# Substitutions in a minibinder against ribonuclease VapC

A leucine on a helix of ribonuclease VapC, from Alphaproteobacteria, marks this binding site, a largely nonpolar patch that also includes an arginine and some aspartates. A 77-residue minibinder meets it with its first two helices and the loop leading into the second.

Target sequence: MSDPLLLDTCAVIWIANDEAISKESREAIAAALTADDPVYVSPISAWEVGLLAARRRISLRMSPEKWFDRLLGAPGLRLAEMSPNVLIASSFLPGETPADPADRIILATARELDLRIVTRDRRLLAYADSGYCRALAC

Starting binder: GAKVVKSFKDLYEAAEEANEKKEPVEIIILGEPVTILPAPKPMSVLQILALKQFLRDAPEYKKQGKSFQEILEKILQ

The two are predicted to dock like this:
């Protein structure tokens, strides 16, 4: 039985660059794909990728728009809905929350859609360890 | 005997089997025989996604006369 997954921005970049991720994360993604469960990407990750490229914190081989479109063309990857409810919920997260708005939107998306976050961000992992969402270290 | 591949799960498992056994695995996709060869490294996430995309697109490739063997070899390199 697979869990529906949500990739955070760093996981999106690592996967798109064909960089290694943990065995557990690779297996979780394969399980979702074989079960025809989507692997979600948040629209906020497009904003983050664009910002990182504009600030020269990452280097893309094409425009950020083209780069993201190619990623979402892969069957099995799906854009998560970023509804007003999700956005508002990101300001009312329980517990000790990260200050970063993108992290908060990722957390709210995972909670609203009941997704397990694939991430290496220690702040997201710590939030999940507190019991408010589910996460998998990549 | 060759395994008939009807789903992405079947294709994924055949590729994993070839790597685990370090032996070729014979499959049939839309009636076309294919040999999957073992690779020295586990499949990356991009390769796994490419297998899913291949199977979605396989009927069109067959209409165009493209070789499944050649396409899958490029994906799994």
């Amino acid at each position: 039985m697979s869990d529906p997954l949500l990739l955070d921005t760093c996981a999106v970049i690592w996967i798109a660059n064909d960089e290694a991720i943990s065995k557990e994360s690779r297996e979780a993604i394969a399980a979702a794909l074989t079960a025809d469960d989507p692997v979600y990407v948040s629209p906020i990750s497009a904003w983050e990728v664009g910002l990182l490229a504009a600030r020269r914190r990452i280097s893309l081989r094409m425009s950020p728009e083209k780069w993201f479109d190619r990623l979402l063309g892969a069957p099995g990857l799906r854009l998560a809905e970023m509804s007003p409810n999700v956005l508002i919920a990101s300001s009312f997260l329980p517990g000790e929350t990260p200050a970063d708005p993108a992290d908060r939107i990722i957390l709210a998306t995972a909670r609203e859609l009941d997704l397990r976050i694939v991430t290496r961000d220690r702040r997201l992992l710590a939030y999940a360890d507190s019991g408010y969402c589910r996460a998998l270290a990549c | 005997g060759a395994k008939v591949v009807k789903s992405f799960k079947d294709l994924y498992e055949a590729a994993e089997e070839a790597n685990e056994k370090k032996e070729p695995v014979e499959i049939i996709i839309l009636g076309e025989p294919v040999t999957i060869l073992p690779a020295p490294k586990p499949m990356s996430v991009l390769q796994i996604l490419a297998l899913k995309q291949f199977l979605r697109d396989a009927p069109e490739y067959k209409k165009q006369g493209k070789s499944f063997q050649e396409i899958l070899e490029k994906i799994l390199q």

All structures and effects on binding here are computed, and none has been tested at the bench. Each trial alters the template, meaning the best binder so far.

## Tyrosine at 53

Per the model, tyrosine in place of Gln53 moves binding downward from the template. On the binder's second helix, glutamine rests against target Pro75. Tyrosine keeps that contact, reaches target Gly73 and Ala74, and hydrogen-bonds to their backbone, so the contacts do not explain the loss.

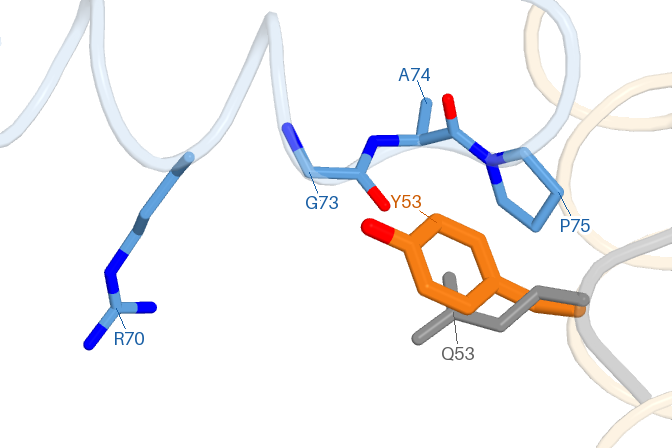
Tyrosine (orange) in place of Gln53 (gray), with target Arg70, Gly73, Ala74 and Pro75 in blue. In every panel, a dashed line is a polar contact in that particular model; the text goes by what most predictions agree on, which may be fewer bonds.

## Lysine at 44, isoleucine at 53

Computationally, the binder with lysine in place of Ser44 and isoleucine in place of Gln53 compares very unfavorably with the template. It cannot be placed reliably on the target. Removing the loop serine's hydrogen bond to target Asp18 may matter, but neither substitution is tested alone.

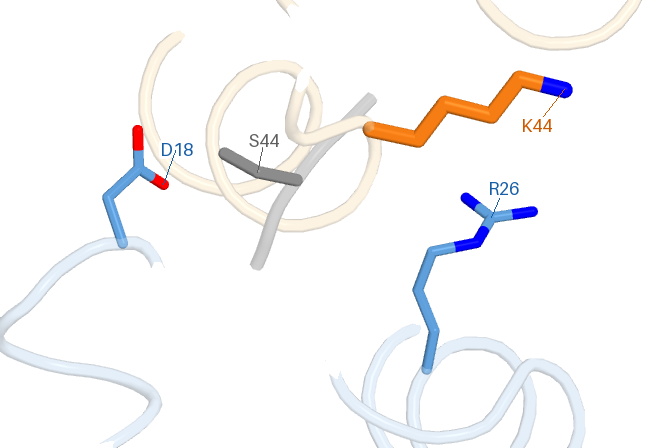
Lysine in place of Ser44, overlaid on the template's pose, with target Asp18 and Arg26.

## Valine at 49

Valine in place of Leu49: a worse predicted binder. From the second helix, leucine reaches target Leu33, Ala74 and Leu77. Valine meets only Ala74 and Pro75, and binder Arg56 loses Pro75. The shorter side chain probably leaves this nonpolar patch underfilled.

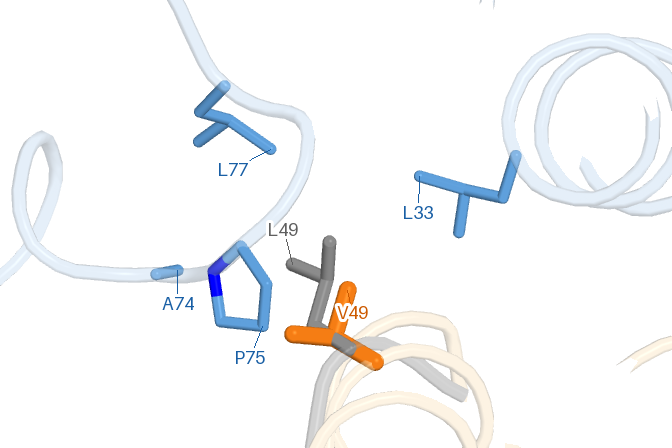
Valine in place of Leu49, with target Leu33, Ala74, Pro75 and Leu77.

## Isoleucine at 46

With isoleucine in place of Leu46, the binder is expected to hold on more tightly than the template does. Both isomers, early in the second helix, touch target Ile15, Ala16 and Asp18, so a better fit from the shifted branch is only a guess. This variant becomes the template.

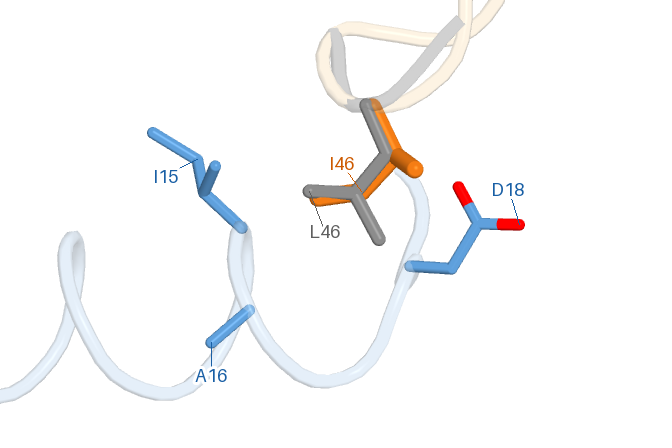
Isoleucine in place of Leu46, with target Ile15, Ala16 and Asp18.

## Lysine at 16, tyrosine at 46

Against the template, the variant with lysine in place of Glu16 and tyrosine in place of Ile46 ranks higher for predicted binding. The first helix gives up its salt bridge to target Arg26, and the lysine finds no lasting partner. Tyrosine keeps target Ala16 and Asp18 but leaves Ile15. These contacts do not explain the gain, and neither substitution can claim it alone. Both are carried forward.

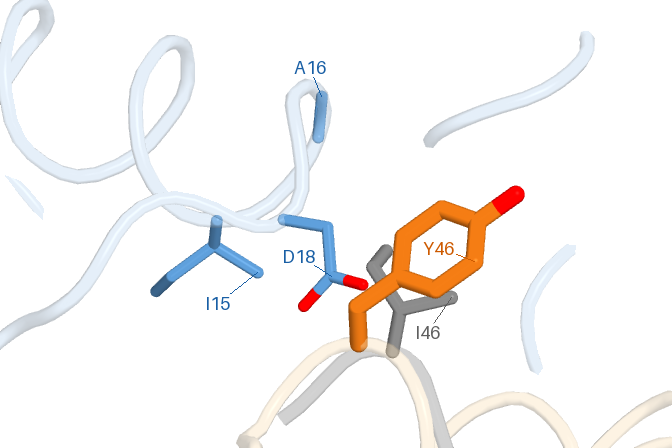
Tyrosine in place of Ile46, with target Ile15, Ala16 and Asp18.

## Methionine at 48

Modelled binding rises above the template's with methionine in place of Ile48. From the second helix, isoleucine only grazes target Arg26, Ala30 and Leu33, whereas methionine settles against them, probably because its longer, flexible chain spans the gap. Binder Lys52 also gains target Gly76. Methionine joins the template.

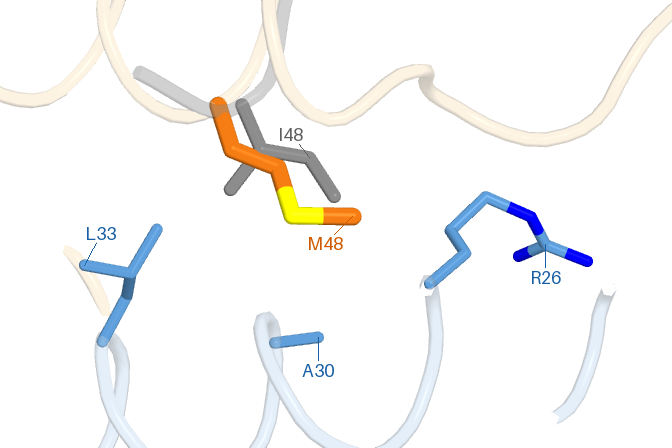
Methionine in place of Ile48, with target Arg26, Ala30 and Leu33.

## Aspartate at 43

In the calculation, aspartate in place of Met43 makes binding far less favorable than the template's. The loop methionine hardly reaches target Arg26, while aspartate lies against it, adding a salt bridge and a backbone hydrogen bond. Binder Lys41 also pairs with target Asp18. However, binder Pro42 comes off Arg26, which suggests that the loop's original seating matters more than the new charge pairs.

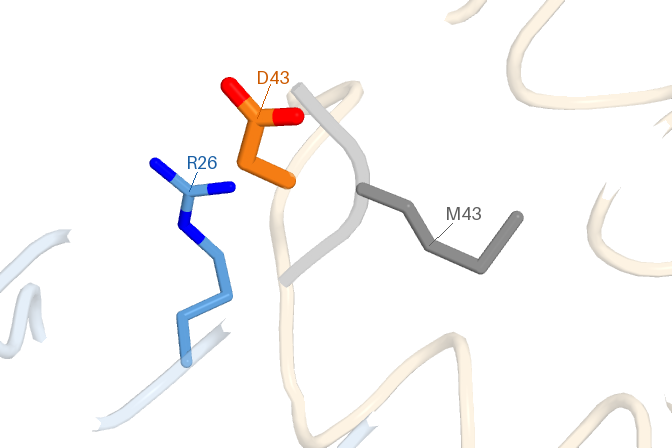
Aspartate in place of Met43, with target Arg26.

## Phenylalanine at 43

Phenylalanine in place of Met43: a worse binder than the template, by prediction. Again a backbone hydrogen bond to target Arg26 appears and binder Pro42 loses its contact there. Seeing this with such different side chains strengthens the suspicion that the proline's packing is useful.

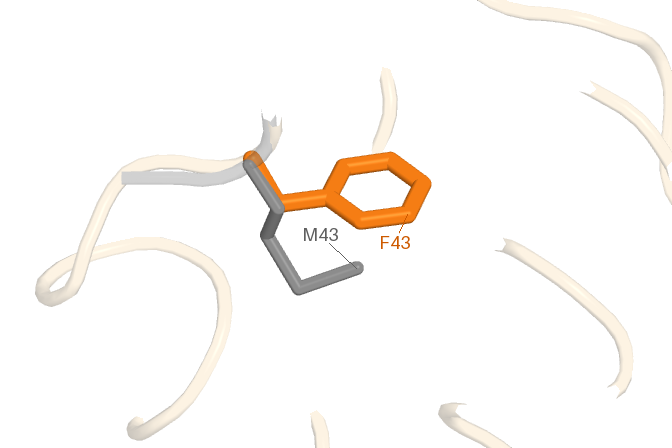
Phenylalanine in place of Met43, with no target residue near enough to draw.

## Alanine at 46, proline at 49

With alanine in place of Tyr46 and proline in place of Leu49, the predicted hold is far looser than the template's, and no dependable complex emerges. Tyrosine covers target Ala16 and Asp18, and leucine covers Leu33 and Leu77. Both side chains shrink, and proline may also distort the helix, though the effects cannot be separated.

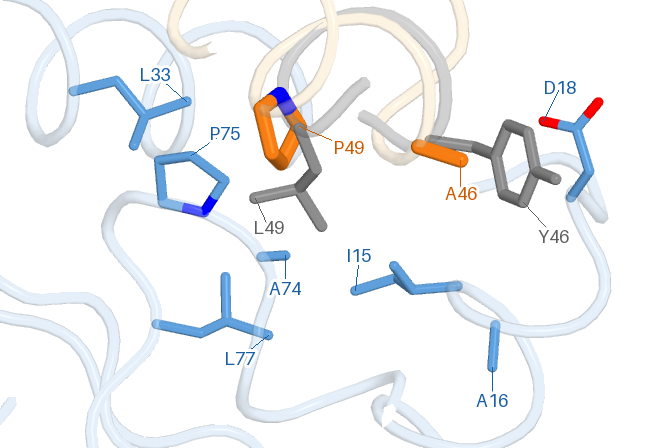
Alanine and proline in place of Tyr46 and Leu49, with target Ala16, Asp18, Leu33 and Leu77.

## Asparagine at 8

Asparagine in place of Phe8 ranks far below the template for computed binding. The ring, on the first helix, lies against target Leu33 and Thr34, whereas asparagine offers only a hydrogen bond to Leu33's backbone. Binder Met48 and Lys52 also stop packing against Leu33, and Tyr46 leaves target Ala16, so the ring seems to steady the wider interface.

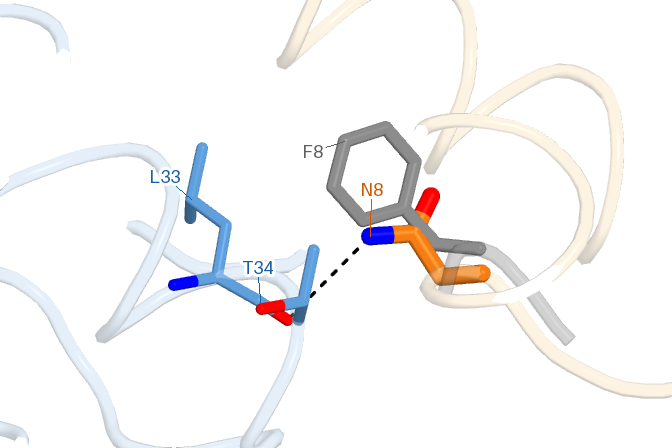
Asparagine in place of Phe8, with target Leu33 and Thr34.

## Phenylalanine at 52

Per the model, phenylalanine in place of Lys52 sends binding sharply down from the template. This second-helix lysine lies along target Leu33, Pro75 and Gly76, hydrogen-bonds to Leu33's backbone and forms a salt bridge with Asp36. A phenyl ring can supply neither polar interaction, which may be why the variant finds no convincing placement.

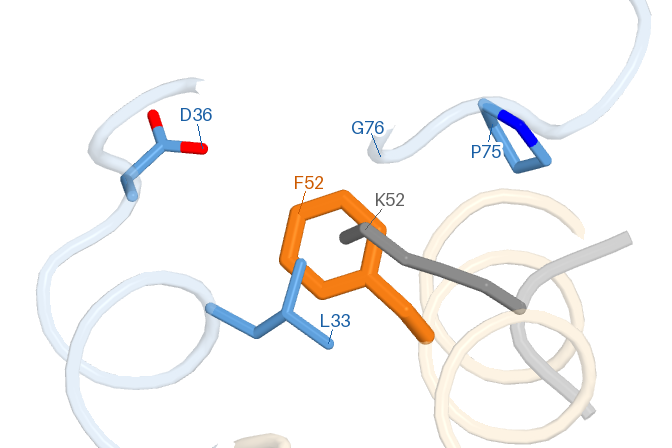
Phenylalanine in place of Lys52, with target Leu33, Asp36, Pro75 and Gly76.

## Tyrosine at 49, glutamate at 56

Computationally, the variant with tyrosine in place of Leu49 and glutamate in place of Arg56 binds much less favorably than the template. Tyrosine adds target Ala74 and Pro75 to leucine's contacts. Glutamate, further along the helix, keeps Pro75 but lacks arginine's hydrogen bond to target Gly73. Binder Lys52 loses target Gly76 and its hydrogen bond to Leu33. Crowding, charge reversal or both could be responsible.

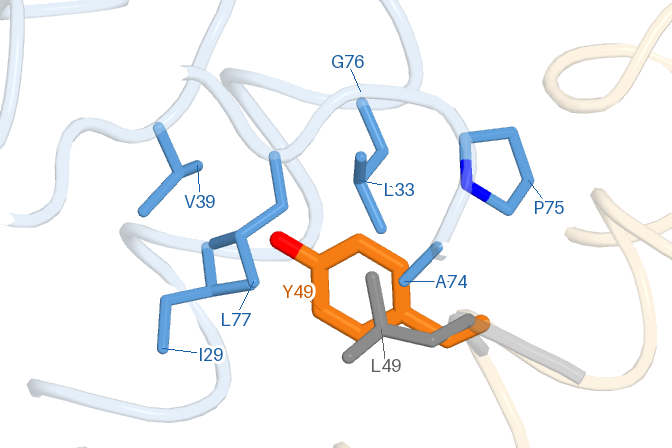
Tyrosine in place of Leu49, with target Leu33, Ala74, Pro75 and Leu77.

## Glycine at 43, isoleucine at 45

Glycine in place of Met43 with isoleucine in place of Val45: a far worse predicted binder. Glycine, like methionine, just brushes target Arg26, and isoleucine keeps valine's contacts with Ile15, Arg26 and Ile29. Although binder Leu49 gains target Ala74, binder Pro42 and Met48 lose Arg26, and Tyr12 loses target Ala30. A floppier loop or the added bulk may shift the binder.

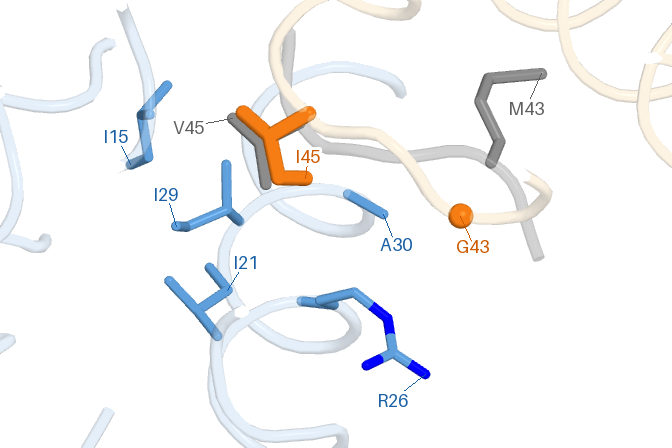
Glycine and isoleucine in place of Met43 and Val45, with target Ile15, Arg26 and Ile29.

## Arginine at 52

With arginine in place of Lys52, the modelled grip is much looser than the template's. The salt bridge to target Asp36 and packing against Leu33 survive, and binder Leu49 gains target Ala74. Gone are the backbone hydrogen bond and the contacts with target Pro75 and Gly76. Lysine's slender shape apparently matters alongside its charge.

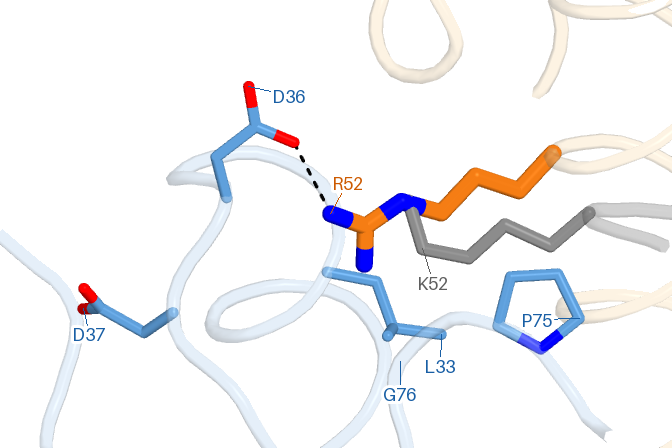
Arginine in place of Lys52, with target Leu33, Asp36, Pro75 and Gly76.

## Aspartate at 48, valine at 52

The variant with aspartate in place of Met48 and valine in place of Lys52 ranks far beneath the template for predicted binding, and its position on the target is uncertain. Aspartate brings charge where methionine covers target Ala30 and Leu33, and valine cannot pair with target Asp36. Either could be costly.

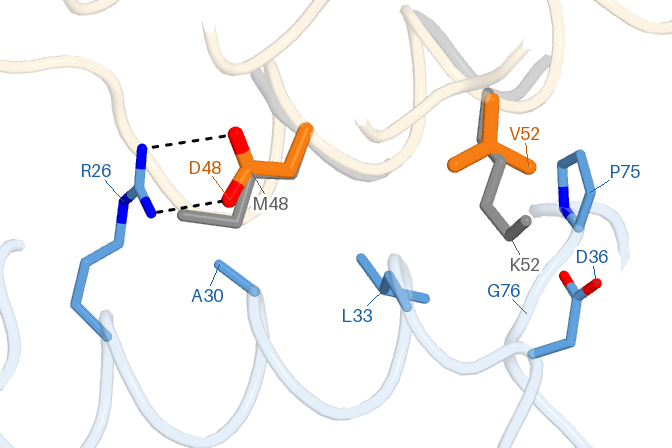
Aspartate and valine in place of Met48 and Lys52, with target Ala30, Leu33 and Asp36.

## Leucine at 45

Modelled binding drops steeply from the template with leucine in place of Val45. At the start of the second helix, valine nestles among target Ile15, Arg26 and Ile29. Leucine loses Arg26, while binder Tyr46 leaves target Ala16 and Leu49 gains target Ala74. The space probably suits the smaller side chain.

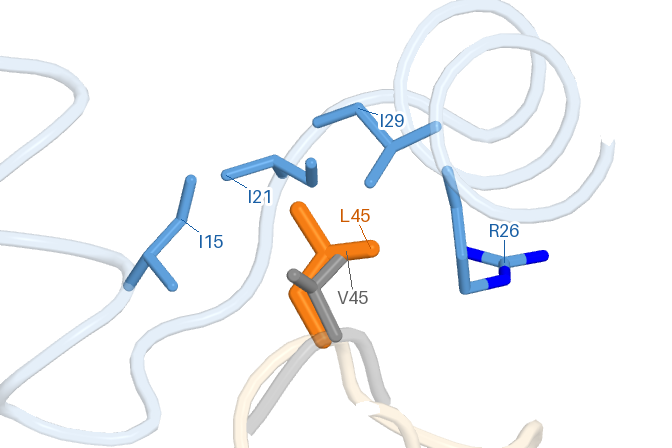
Leucine in place of Val45, with target Ile15, Ile21, Arg26 and Ile29.

## Isoleucine at 8

By computation, isoleucine in place of Phe8 compares very poorly with the template. It merely skims target Leu33 and Thr34, which the ring covers, and binder Tyr12 shifts from target Ala30 to Leu33. Nonpolar character alone seems insufficient without the ring's reach.

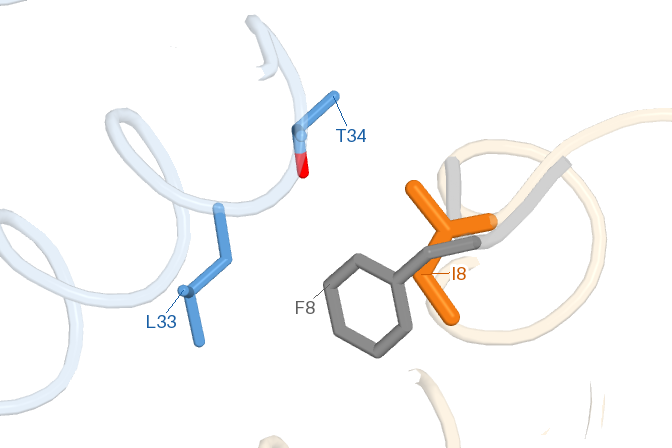
Isoleucine in place of Phe8, with target Leu33 and Thr34.

## Leucine at 46 and 53

Leucine in place of both Tyr46 and Gln53: a worse binder than the template, as modelled. The leucines keep their predecessors' contacts, with target Ala16 and Asp18 and with Pro75 respectively. Binder Leu49 gains target Ala74, but Arg56 loses its hydrogen bond to target Gly73, which may contribute. Each substitution's share is unresolved.

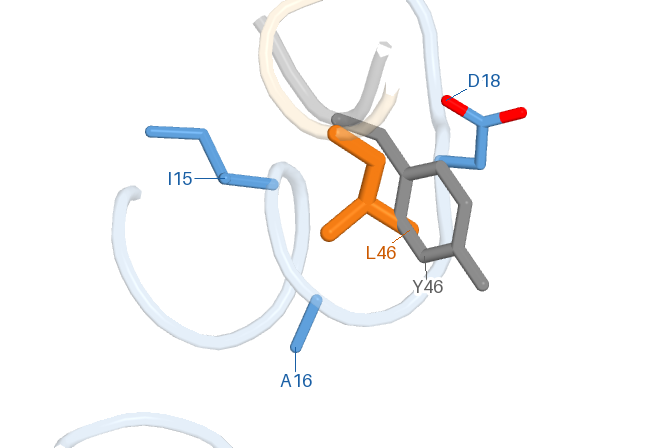
Leucine in place of Tyr46, with target Ile15, Ala16 and Asp18.

## Lysine at 46

With lysine in place of Tyr46, the binder is predicted to hold about as tightly as the template. Lysine still touches target Asp18 and trades packing against Ala16 for a hydrogen bond to its backbone, apparently an even exchange. The template keeps tyrosine.

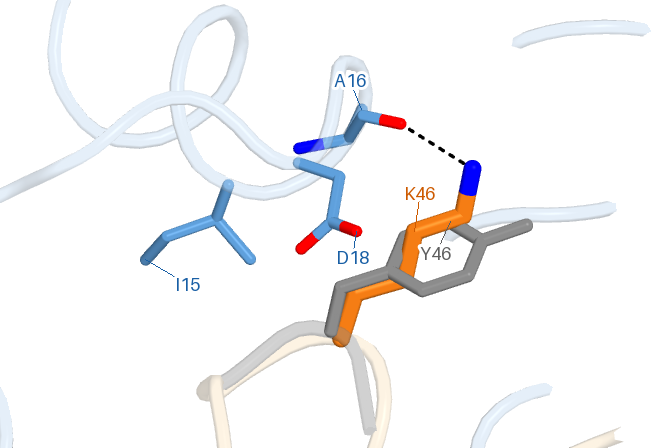
Lysine in place of Tyr46, with target Ile15, Ala16 and Asp18.

## What this target wants

The best design carries lysine in place of Glu16, tyrosine in place of Leu46 and methionine in place of Ile48. Its interface is confidently modelled, and its predicted binding is far better than the starting binder's.

Final binder: GAKVVKSFKDLYEAAKEANEKKEPVEIIILGEPVTILPAPKPMSVYQMLALKQFLRDAPEYKKQGKSFQEILEKILQ

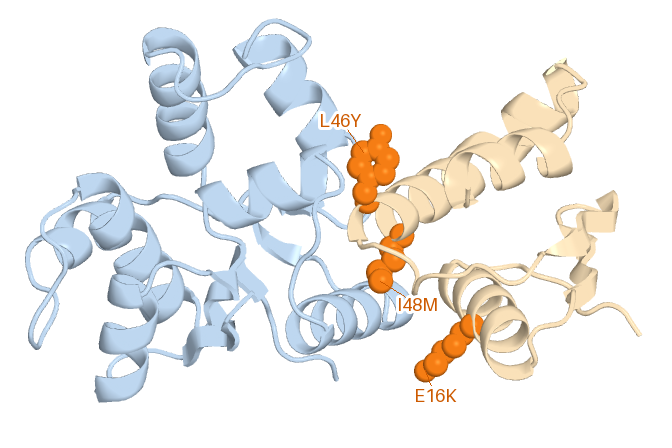
The final complex, with the target pale blue, the binder pale orange and its substituted side chains as orange spheres.

The predictions favor close nonpolar packing along the target helix from Arg26 to Thr34. On the binder, that means an aromatic ring at 8, supported by Lys9 and Tyr12, a compact valine at 45, a long, flexible methionine at 48 and leucine at 49. They also favor lysine at 52, which engages both target Asp36 and the Leu33 backbone. The best model retains binder Pro42 against target Arg26, and hydrogen bonds from binder Ser44 and Arg56 to target Asp18 and Gly73, though none is tested in isolation. Binder position 46 is more forgiving, accepting tyrosine or lysine.

The predictions disfavor enlarging the binder's Val45, shortening Leu49, removing the ring at 8, disturbing Met43 or Gln53, and replacing Lys52 even with arginine. In these models, an added hydrogen bond or salt bridge is no assurance of better binding, especially when established packing is lost.